Mutating a minibinder against the 14 kDa phosphohistidine phosphatase

The target is the 14 kDa phosphohistidine phosphatase: MADALSKVPDVDIDPEGVSKYIQVNLKVKGGNDHKVIVRGTKTAEYHNHIFQKVNPAMEALGLECNCLGGGKIDHNNTEKKLRVFGESTAYGKADHAVTVEKLKCVFKDYEITME

The starting minibinder is: MEQLKKYVRNYFRAVDRLERAVDELANGRGGNMTKEEQIQEIIKIIGQIGETIEVMVNFLKRERRKAQ

Modelled complex:
């Protein structure tokens, strides 16, 4: 079951553009193992649409989801810049510092900022 | 339990934003916004209220499944 957590990428965001994003805690059902993941797409009309896709996929792996909040990510892959900002009306503001640290692990040599 | 309280607060916060936005339109207090821009903002806020409702319903459906 800890193996299921390791199979889920920490970050999955669109390669370019301004996306809505959510910060989700994944917990192994029946255990104490957990981690935070970042999911974003520019095609989501609302933050909850992102959660509606993530939640069933994680449940299928035996993982419980808790959305911690949301915001937006401006991904400029040409200039290698990421800007993390804003909030979700429905889920509240994510802790963007956590998102920035996750992004730094995946996007090396990027300038990553938050507001 | 605490998560649902947060979602309820978010719903009321969005409703408060709607009331304020409508009051500003009704009293001509848009600042630099045109009337059309104010109406678009109100439409957006209404959509966000709908989102908060859906989040609460889906949260409770998940909690009900856990209890089974």
């Amino acid at each position: 079951m800890a193996d299921a957590l390791s199979k889920v990428p920490d970050v999955d965001i669109d390669p370019e553009g301004v996306s809505k994003y959510i910060q989700v805690n994944l917990k192994v059902k029946g255990g104490n193992d957990h981690k935070v993941i970042v999911r974003g797409t520019k095609t989501a009309e609302y933050h909850n649409h992102i959660f509606q896709k993530v939640n069933p996929a994680m449940e299928a792996l035996g993982l419980e989801c808790n959305c911690l909040g949301g915001g937006k990510i401006d991904h400029n892959n040409t200039e290698k810049k990421l800007r993390v900002f804003g909030e979700s009306t429905a889920y509240g503001k994510a802790d963007h510092a956590v998102t920035v640290e996750k992004l730094k692990c995946v996007f090396k040599d990027y300038e990553i900022t938050m507001e | 339990m605490e998560q649902l309280k947060k979602y309820v607060r978010n719903y009321f916060r969005a409703v408060d934003r709607l009331e304020r936005a409508v009051d500003e339109l009704a009293n001509g207090r848009g600042g630099n916004m045109t009337k059309e821009e104010q109406i678009q903002e109100i439409i957006k806020i209404i959509g966000q209220i709908g989102e908060t409702i859906e989040v609460m319903v889906n949260f409770l459906k998940r909690e009900r499944r856990k209890a089974q």

Every structure and outcome described here is computed, and none comes from a measurement.

We look first at G47I with E54N, and the predicted call is much weaker binding than for the starting design, which is our template until a candidate improves on it. In the binder's second helix, Gly47 only grazes target Tyr46, while Glu54 hydrogen bonds to the target's Asn48 and Gln52. Asparagine is shorter and uncharged and may not reach those partners, but the candidate cannot be placed reliably on the target, and either mutation could be responsible.

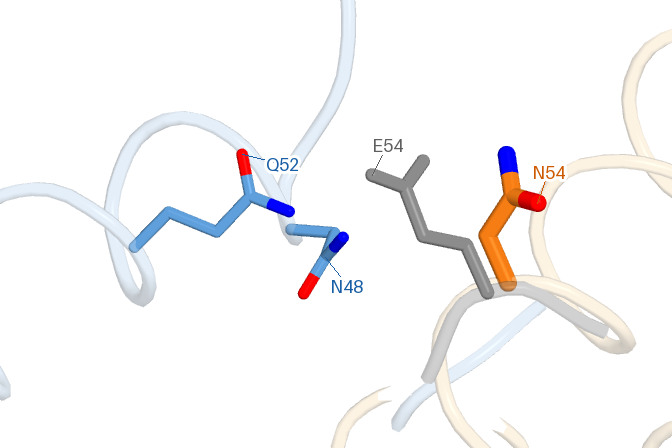
E54N is shown with target Asn48 and Gln52, with the old side chain in gray, the new one in orange and target residues in blue. These views use one predicted model apiece and draw its polar contacts as dashes; the text counts only contacts that most of the models share.

The candidate carrying N10T and R62L is predicted to be a far worse binder than the template. Binder Asn10, in the first helix, rests against target Ala90 and hydrogen bonds to its backbone, and binder Arg62, in the second, lies against target Phe51. Shorter side chains could loosen both patches at once, though there is no trustworthy model of this complex to show it.

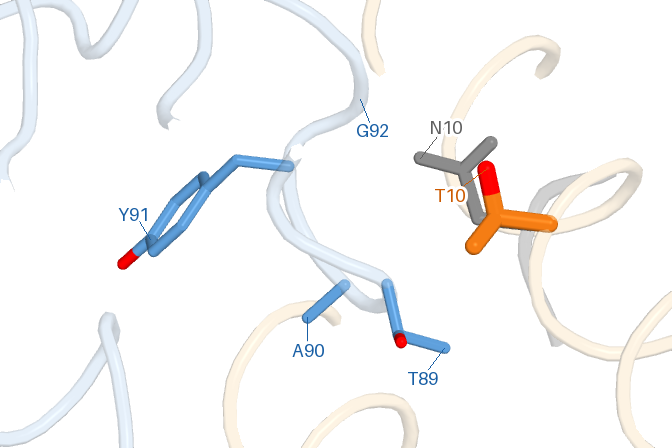
N10T is shown with target Thr89, Ala90, Tyr91 and Gly92.

With Q3T, predicted engagement of the target intensifies. Gln3, near the start of the binder's first helix, just brushes the target's Asn66 and Cys67, and threonine makes no lasting contact at all, so the contacts do not explain the gain. Q3T is carried forward in the new template.

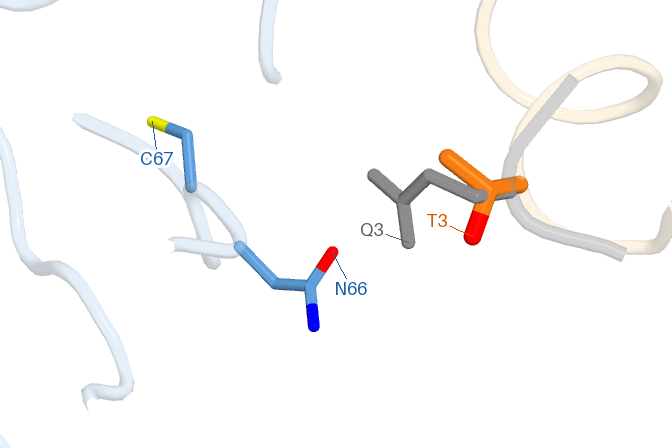
Q3T is shown with target Asn66 and Cys67.

Here we examine A67L, and modelled binding is essentially unaffected. At this far end of the binder's second helix, neither alanine nor leucine stays in touch with the target, so the added hydrophobic surface presumably has nothing to bury itself against. The template keeps Ala67.

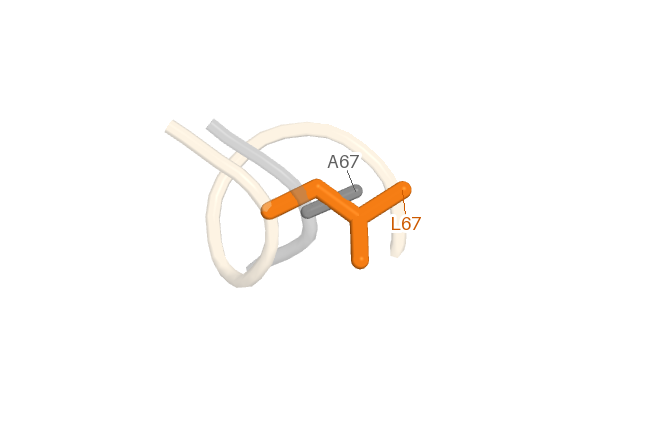
A67L is shown, with no target residue close enough to draw.

When it comes to E51K with R62Y, predicted binding gets much worse. Binder Glu51, in the second helix, fits against the target's Tyr46, Asn48 and Ala90 and hydrogen bonds to the backbone of its His47 and Asn48. These last residues begin a target helix, where exposed backbone amides generally welcome a negative charge. Lysine still meets target Tyr46 and Asn48, with a backbone hydrogen bond to the latter, but loses His47 and Ala90. Binder Tyr62 gives up target Phe51 to touch and hydrogen bond to target Glu64.

Elsewhere, binder Arg13 gains a salt bridge to target Glu87 and binder Gln48 reaches target Tyr46, while the binder's Glu54 and Val55 both lose hold of target Asn48. The charge reversal is a plausible cause of the drop, although this pair does not isolate it.

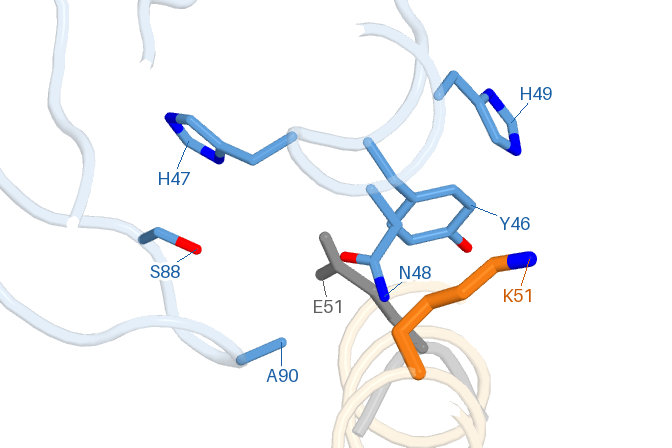
E51K is shown with target Tyr46, His47, Asn48, His49, Ser88 and Ala90.

R29K in the binder is predicted to be on par with the template. It trades one positive side chain for another in a loop, and neither has a persistent contact with the target. Arg29 stays.

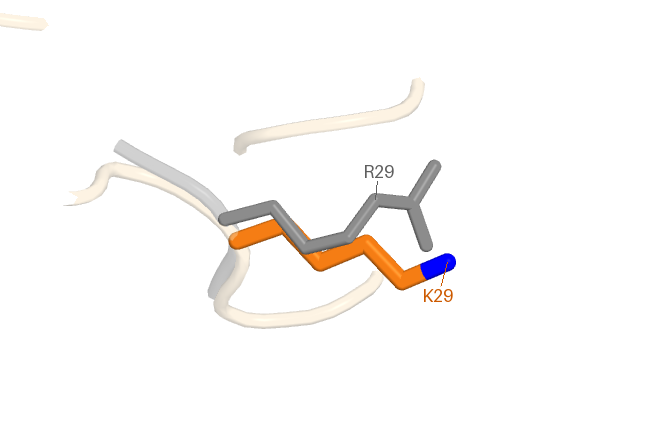
R29K is shown, with no target residue near enough to appear.

For A14K, the predicted call is sharply reduced binding. Ala14, in the binder's first helix, sits at the edge of contact with target Thr89. Lysine presses against that threonine, and the hydrogen bond to it from binder Gln48 disappears. The long side chain seems to crowd a spot where a methyl group fits comfortably.

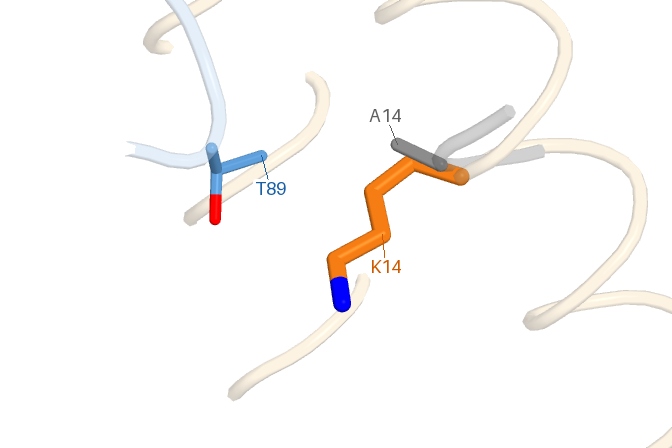
A14K is shown with target Thr89.

The candidate combining A14S and E51M is computed to bind less well than the template. Binder Ser14 skims target Thr89 just as alanine does. Binder Met51 still lies against the target's Tyr46 and Asn48, but lacks glutamate's backbone hydrogen bonds and its contact with target Ala90, and binder Glu54 loses its bond to target Asn48. That points toward position 51, where shape alone may be insufficient, but a cost from the serine cannot be excluded.

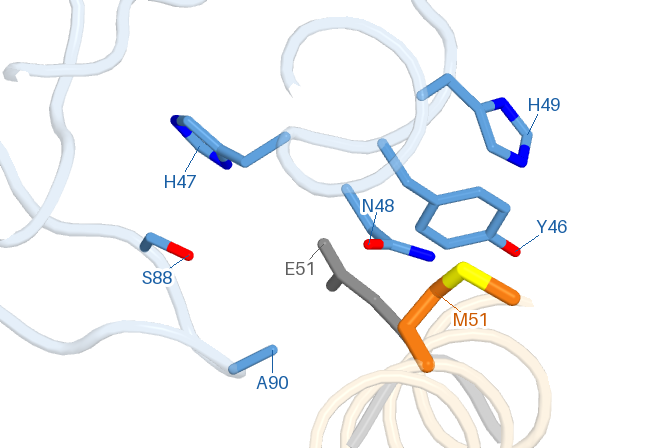
E51M is shown with target Tyr46, His47, Asn48, His49, Ser88 and Ala90.

With E54L and R62W together, modelled engagement wanes steeply. Binder Leu54 cannot make glutamate's hydrogen bonds to the target's Asn48 and Gln52, and only grazes the former. Binder Trp62 leaves target Phe51 for a faint touch on target Glu59, and the salt bridge from binder Lys66 to target Glu64 goes too. Both hydrophobic replacements give up defined contacts for very little, so both may contribute.

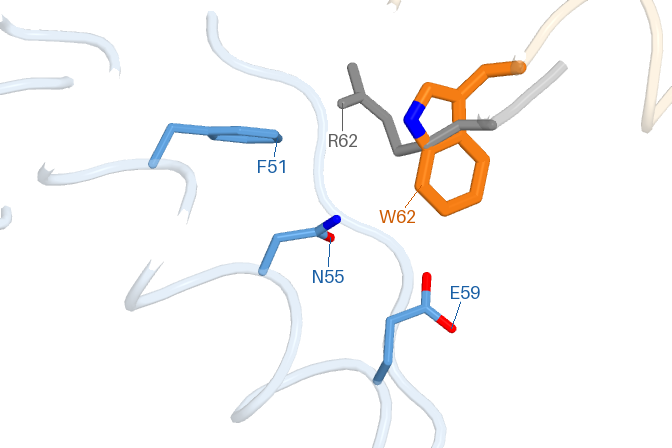
R62W is shown with target Phe51, Asn55 and Glu59.

Here the mutation is V55I, and predicted binding is diminished by it. Val55, in the binder's second helix, nestles among the target's Asn48, Ala90 and Tyr91. Isoleucine keeps the same partners, but binder Thr52 comes away from target Thr89. The site looks full already, so that even one more carbon may shift the neighboring turn of the helix.

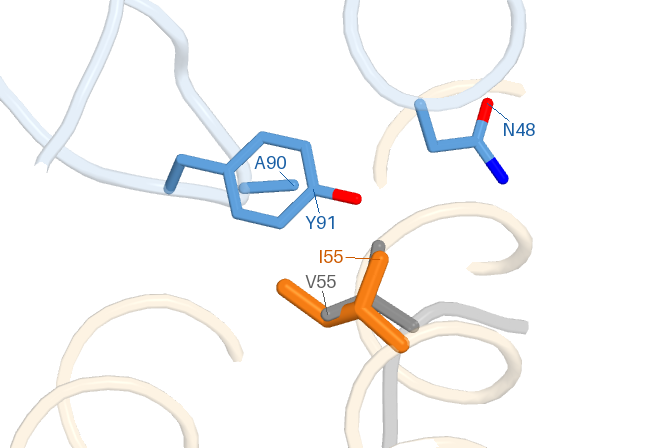
V55I is shown with target Asn48, Ala90 and Tyr91.

As for K6R, computed binding stays about where it was. In the current template, Lys6 of the first helix hydrogen bonds to the backbone of target Tyr91. Arginine does the same and also reaches the backbone of target Cys67. Either positive side chain appears to serve as a donor to the target's carbonyls, and the added bond brings no clear benefit. Lys6 is retained.

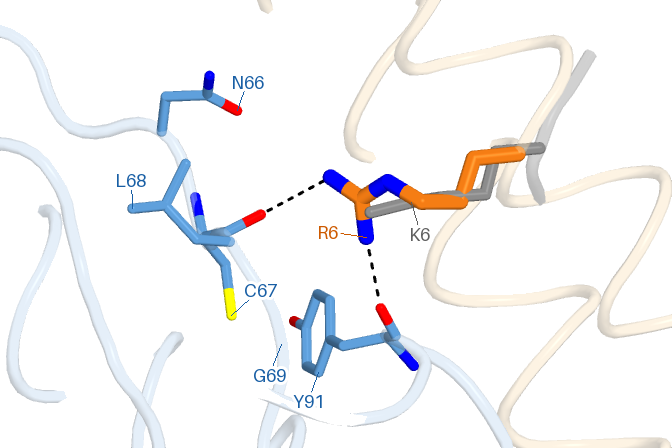
K6R is shown with target Asn66, Cys67, Leu68, Gly69 and Tyr91.

G47F is expected to make a poorer binder than the template. Binder Gly47 hardly reaches target Tyr46, whereas phenylalanine settles against it. Two aromatic rings together would ordinarily look attractive, so the contacts leave the loss unexplained, although the bulk may be awkward to accommodate.

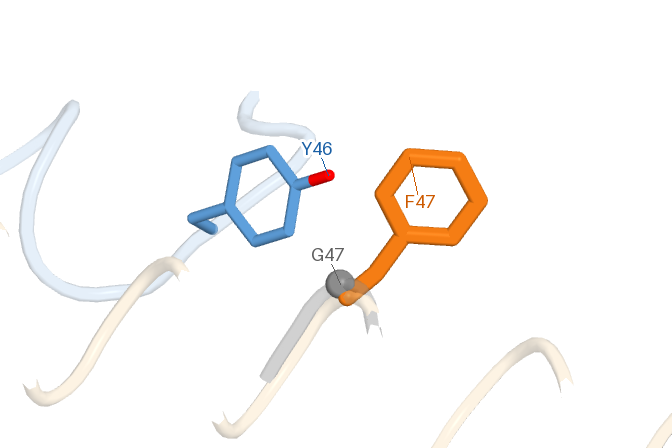
G47F is shown with target Tyr46.

We turn to A14I, where the prediction is reduced binding. Isoleucine makes firm contact with target Thr89, which alanine only skims, but binder Thr52 loses that same threonine and binder Val55 loses target Ala90. As with lysine, a larger residue at binder position 14 seems to gain its contact at the expense of the second helix's grip on this target loop.

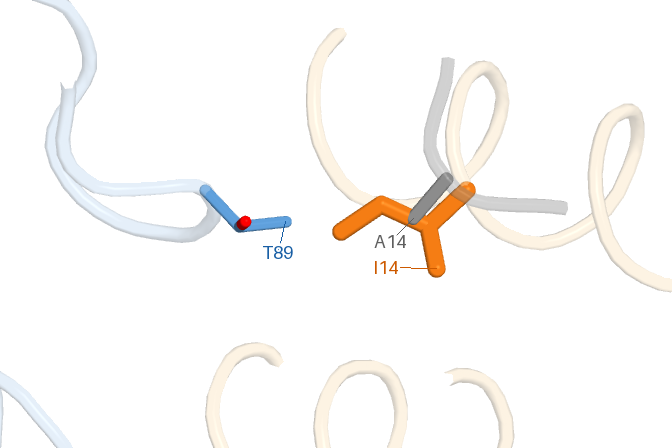
A14I is shown with target Thr89.

The candidate with F12R and Q48L is predicted to be a better binder than the template. Position 12, in the binder's first helix, has no stable target contact as either phenylalanine or arginine. In the second helix, binder Gln48 touches and hydrogen bonds to target Thr89, and leucine gives up the bond to lie against both Thr89 and Tyr46 of the target. A nonpolar side chain bridging a threonine methyl and an aromatic ring is a reasonable explanation, but Arg12 could also help through the binder's own fold or charge. Both mutations join Q3T in the template.

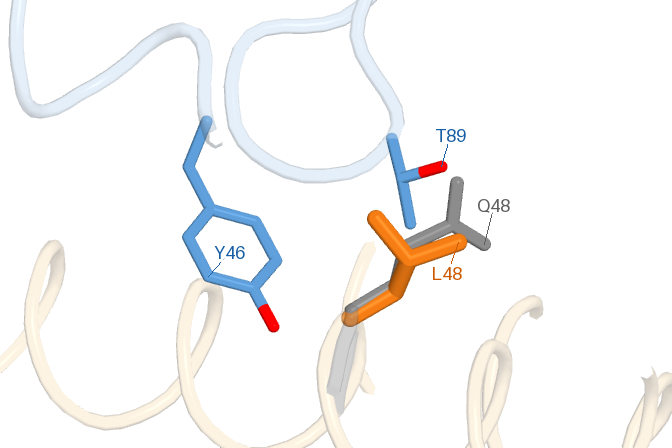
Q48L is shown with target Tyr46 and Thr89.

With T52M, predicted engagement falls far below that of the new template. Thr52, in the binder's second helix, sits against the target's Thr89 and Ala90, and methionine keeps both. However, the binder's Asn10 and Val55 no longer rest on target Ala90, while binder Lys66 gains packing against target Glu64. The longer side chain probably props the binder away from the target loop.

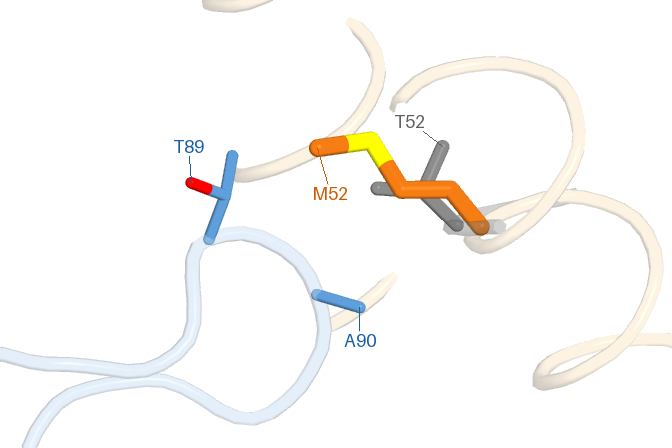
T52M is shown with target Thr89 and Ala90.

Here we take E51R, and modelled binding is greatly diminished. Arginine still lies along the target's Tyr46 and Asn48, but loses the contact with target Ala90 and the hydrogen bonds to the backbone of target His47 and Asn48. Because this mutation comes alone, it supports the idea that the start of the target helix wants a hydrogen bond acceptor, ideally a negative one.

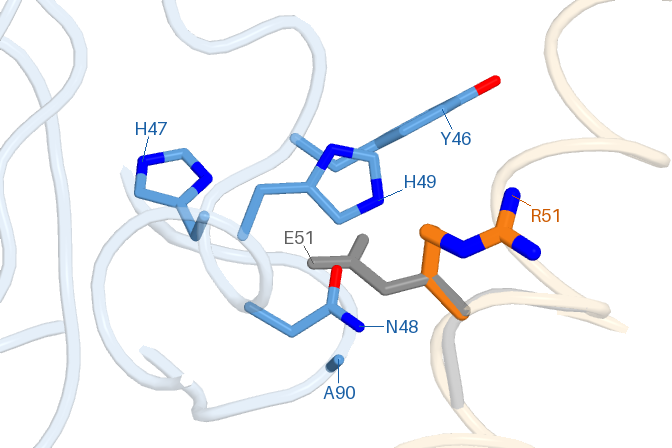
E51R is shown with target Tyr46, His47, Asn48, His49 and Ala90.

Now, when it comes to T52L, predicted binding gets worse. Leucine holds on to target Ala90 but loses target Thr89. As with methionine, the binder's Asn10 and Val55 lose their packing against target Ala90, and binder Lys66 gains some against target Glu64. The penalty is smaller, but the repeated pattern suggests that there is room here only for a compact residue.

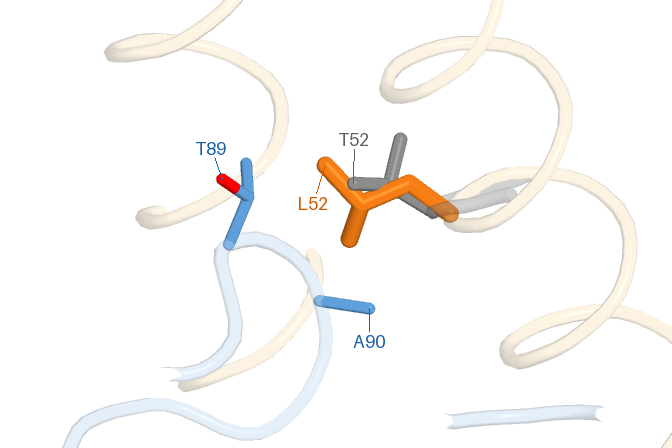
T52L is shown with target Thr89 and Ala90.

G47Y in the binder is predicted to give poorer binding than the template. Tyrosine turns glycine's glancing approach to target Tyr46 into full contact, as phenylalanine does, and adding a hydroxyl offers no rescue. Again no lost contact accounts for the result.

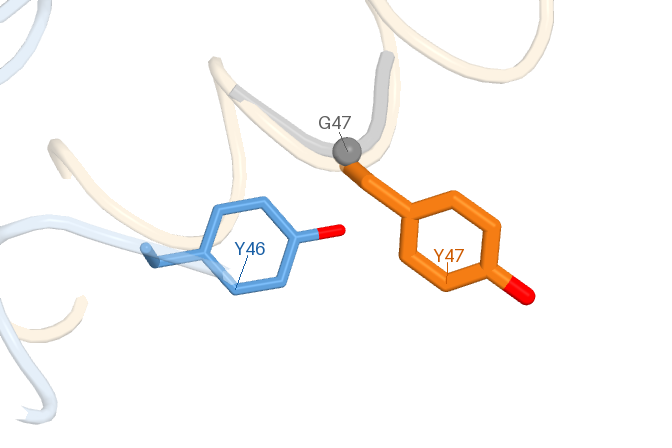
G47Y is shown with target Tyr46.

Looking at A14R with E51H, the predicted call is much reduced binding. No dependable arrangement of the complex emerges, so the new contacts are unknown. Arginine adds bulk where binder Ala14 skims target Thr89, and histidine removes the carboxylate that bonds to the backbone of target His47 and Asn48. Earlier candidates make both mutations suspect, but their shares cannot be separated.

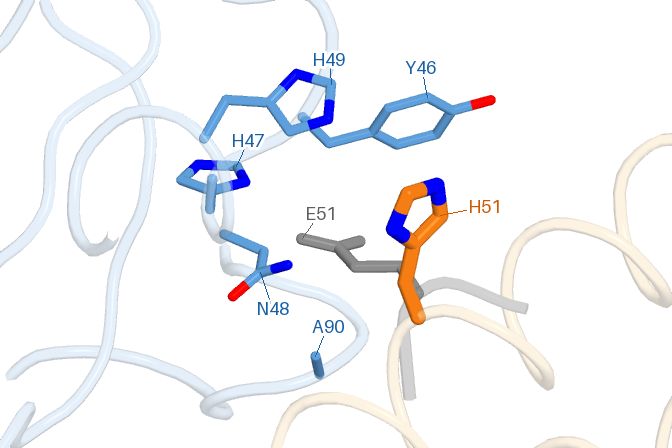
E51H is shown with target Tyr46, His47, Asn48, His49 and Ala90.

The best design overall carries Q3T, F12R and Q48L. It is predicted to bind far better than the starting design, and its interface is modelled with confidence.

Its sequence is: METLKKYVRNYRRAVDRLERAVDELANGRGGNMTKEEQIQEIIKIIGLIGETIEVMVNFLKRERRKAQ

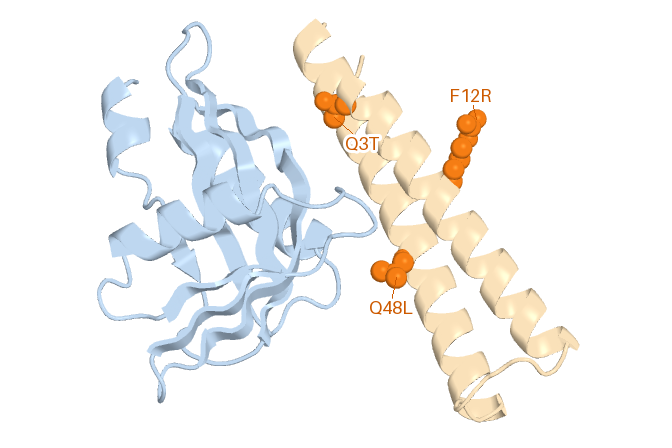
The whole final complex is shown with the target in pale blue, the binder in pale orange and the side chains that differ from the start as orange spheres.

What the predictions favor against this target is a close fit around its loop from Thr89 to Tyr91, together with polar contacts to the helix that begins at its His47. At that helix they favor glutamate at binder position 51, accepting hydrogen bonds from the backbone, and every candidate that replaces it fares worse. Against the loop they favor compact binder residues, namely Thr52 and Val55, with Ala14 at the margin. The binder's first helix completes the hold, with Asn10 bonding to the backbone of target Ala90, lysine or arginine at position 6 bonding to that of target Tyr91, and the untested Tyr7 lying against the same tyrosine.

Leucine at binder position 48, spanning the target's Tyr46 and Thr89, is favored in company with binder Arg12, and threonine is favored at binder position 3 for no visible reason. The binder's Glu54, Arg62 and Lys66 are sensible to keep, for hydrogen bonds to target Asn48 and Gln52, packing against target Phe51 and a salt bridge to target Glu64, respectively, although the first two are changed only in pairs and Lys66 never is. The predictions advise against a positive charge at binder position 51, aromatic rings at 47, and extra bulk at 14, 52 or 55, where a larger side chain tends to cost its neighbors their contacts.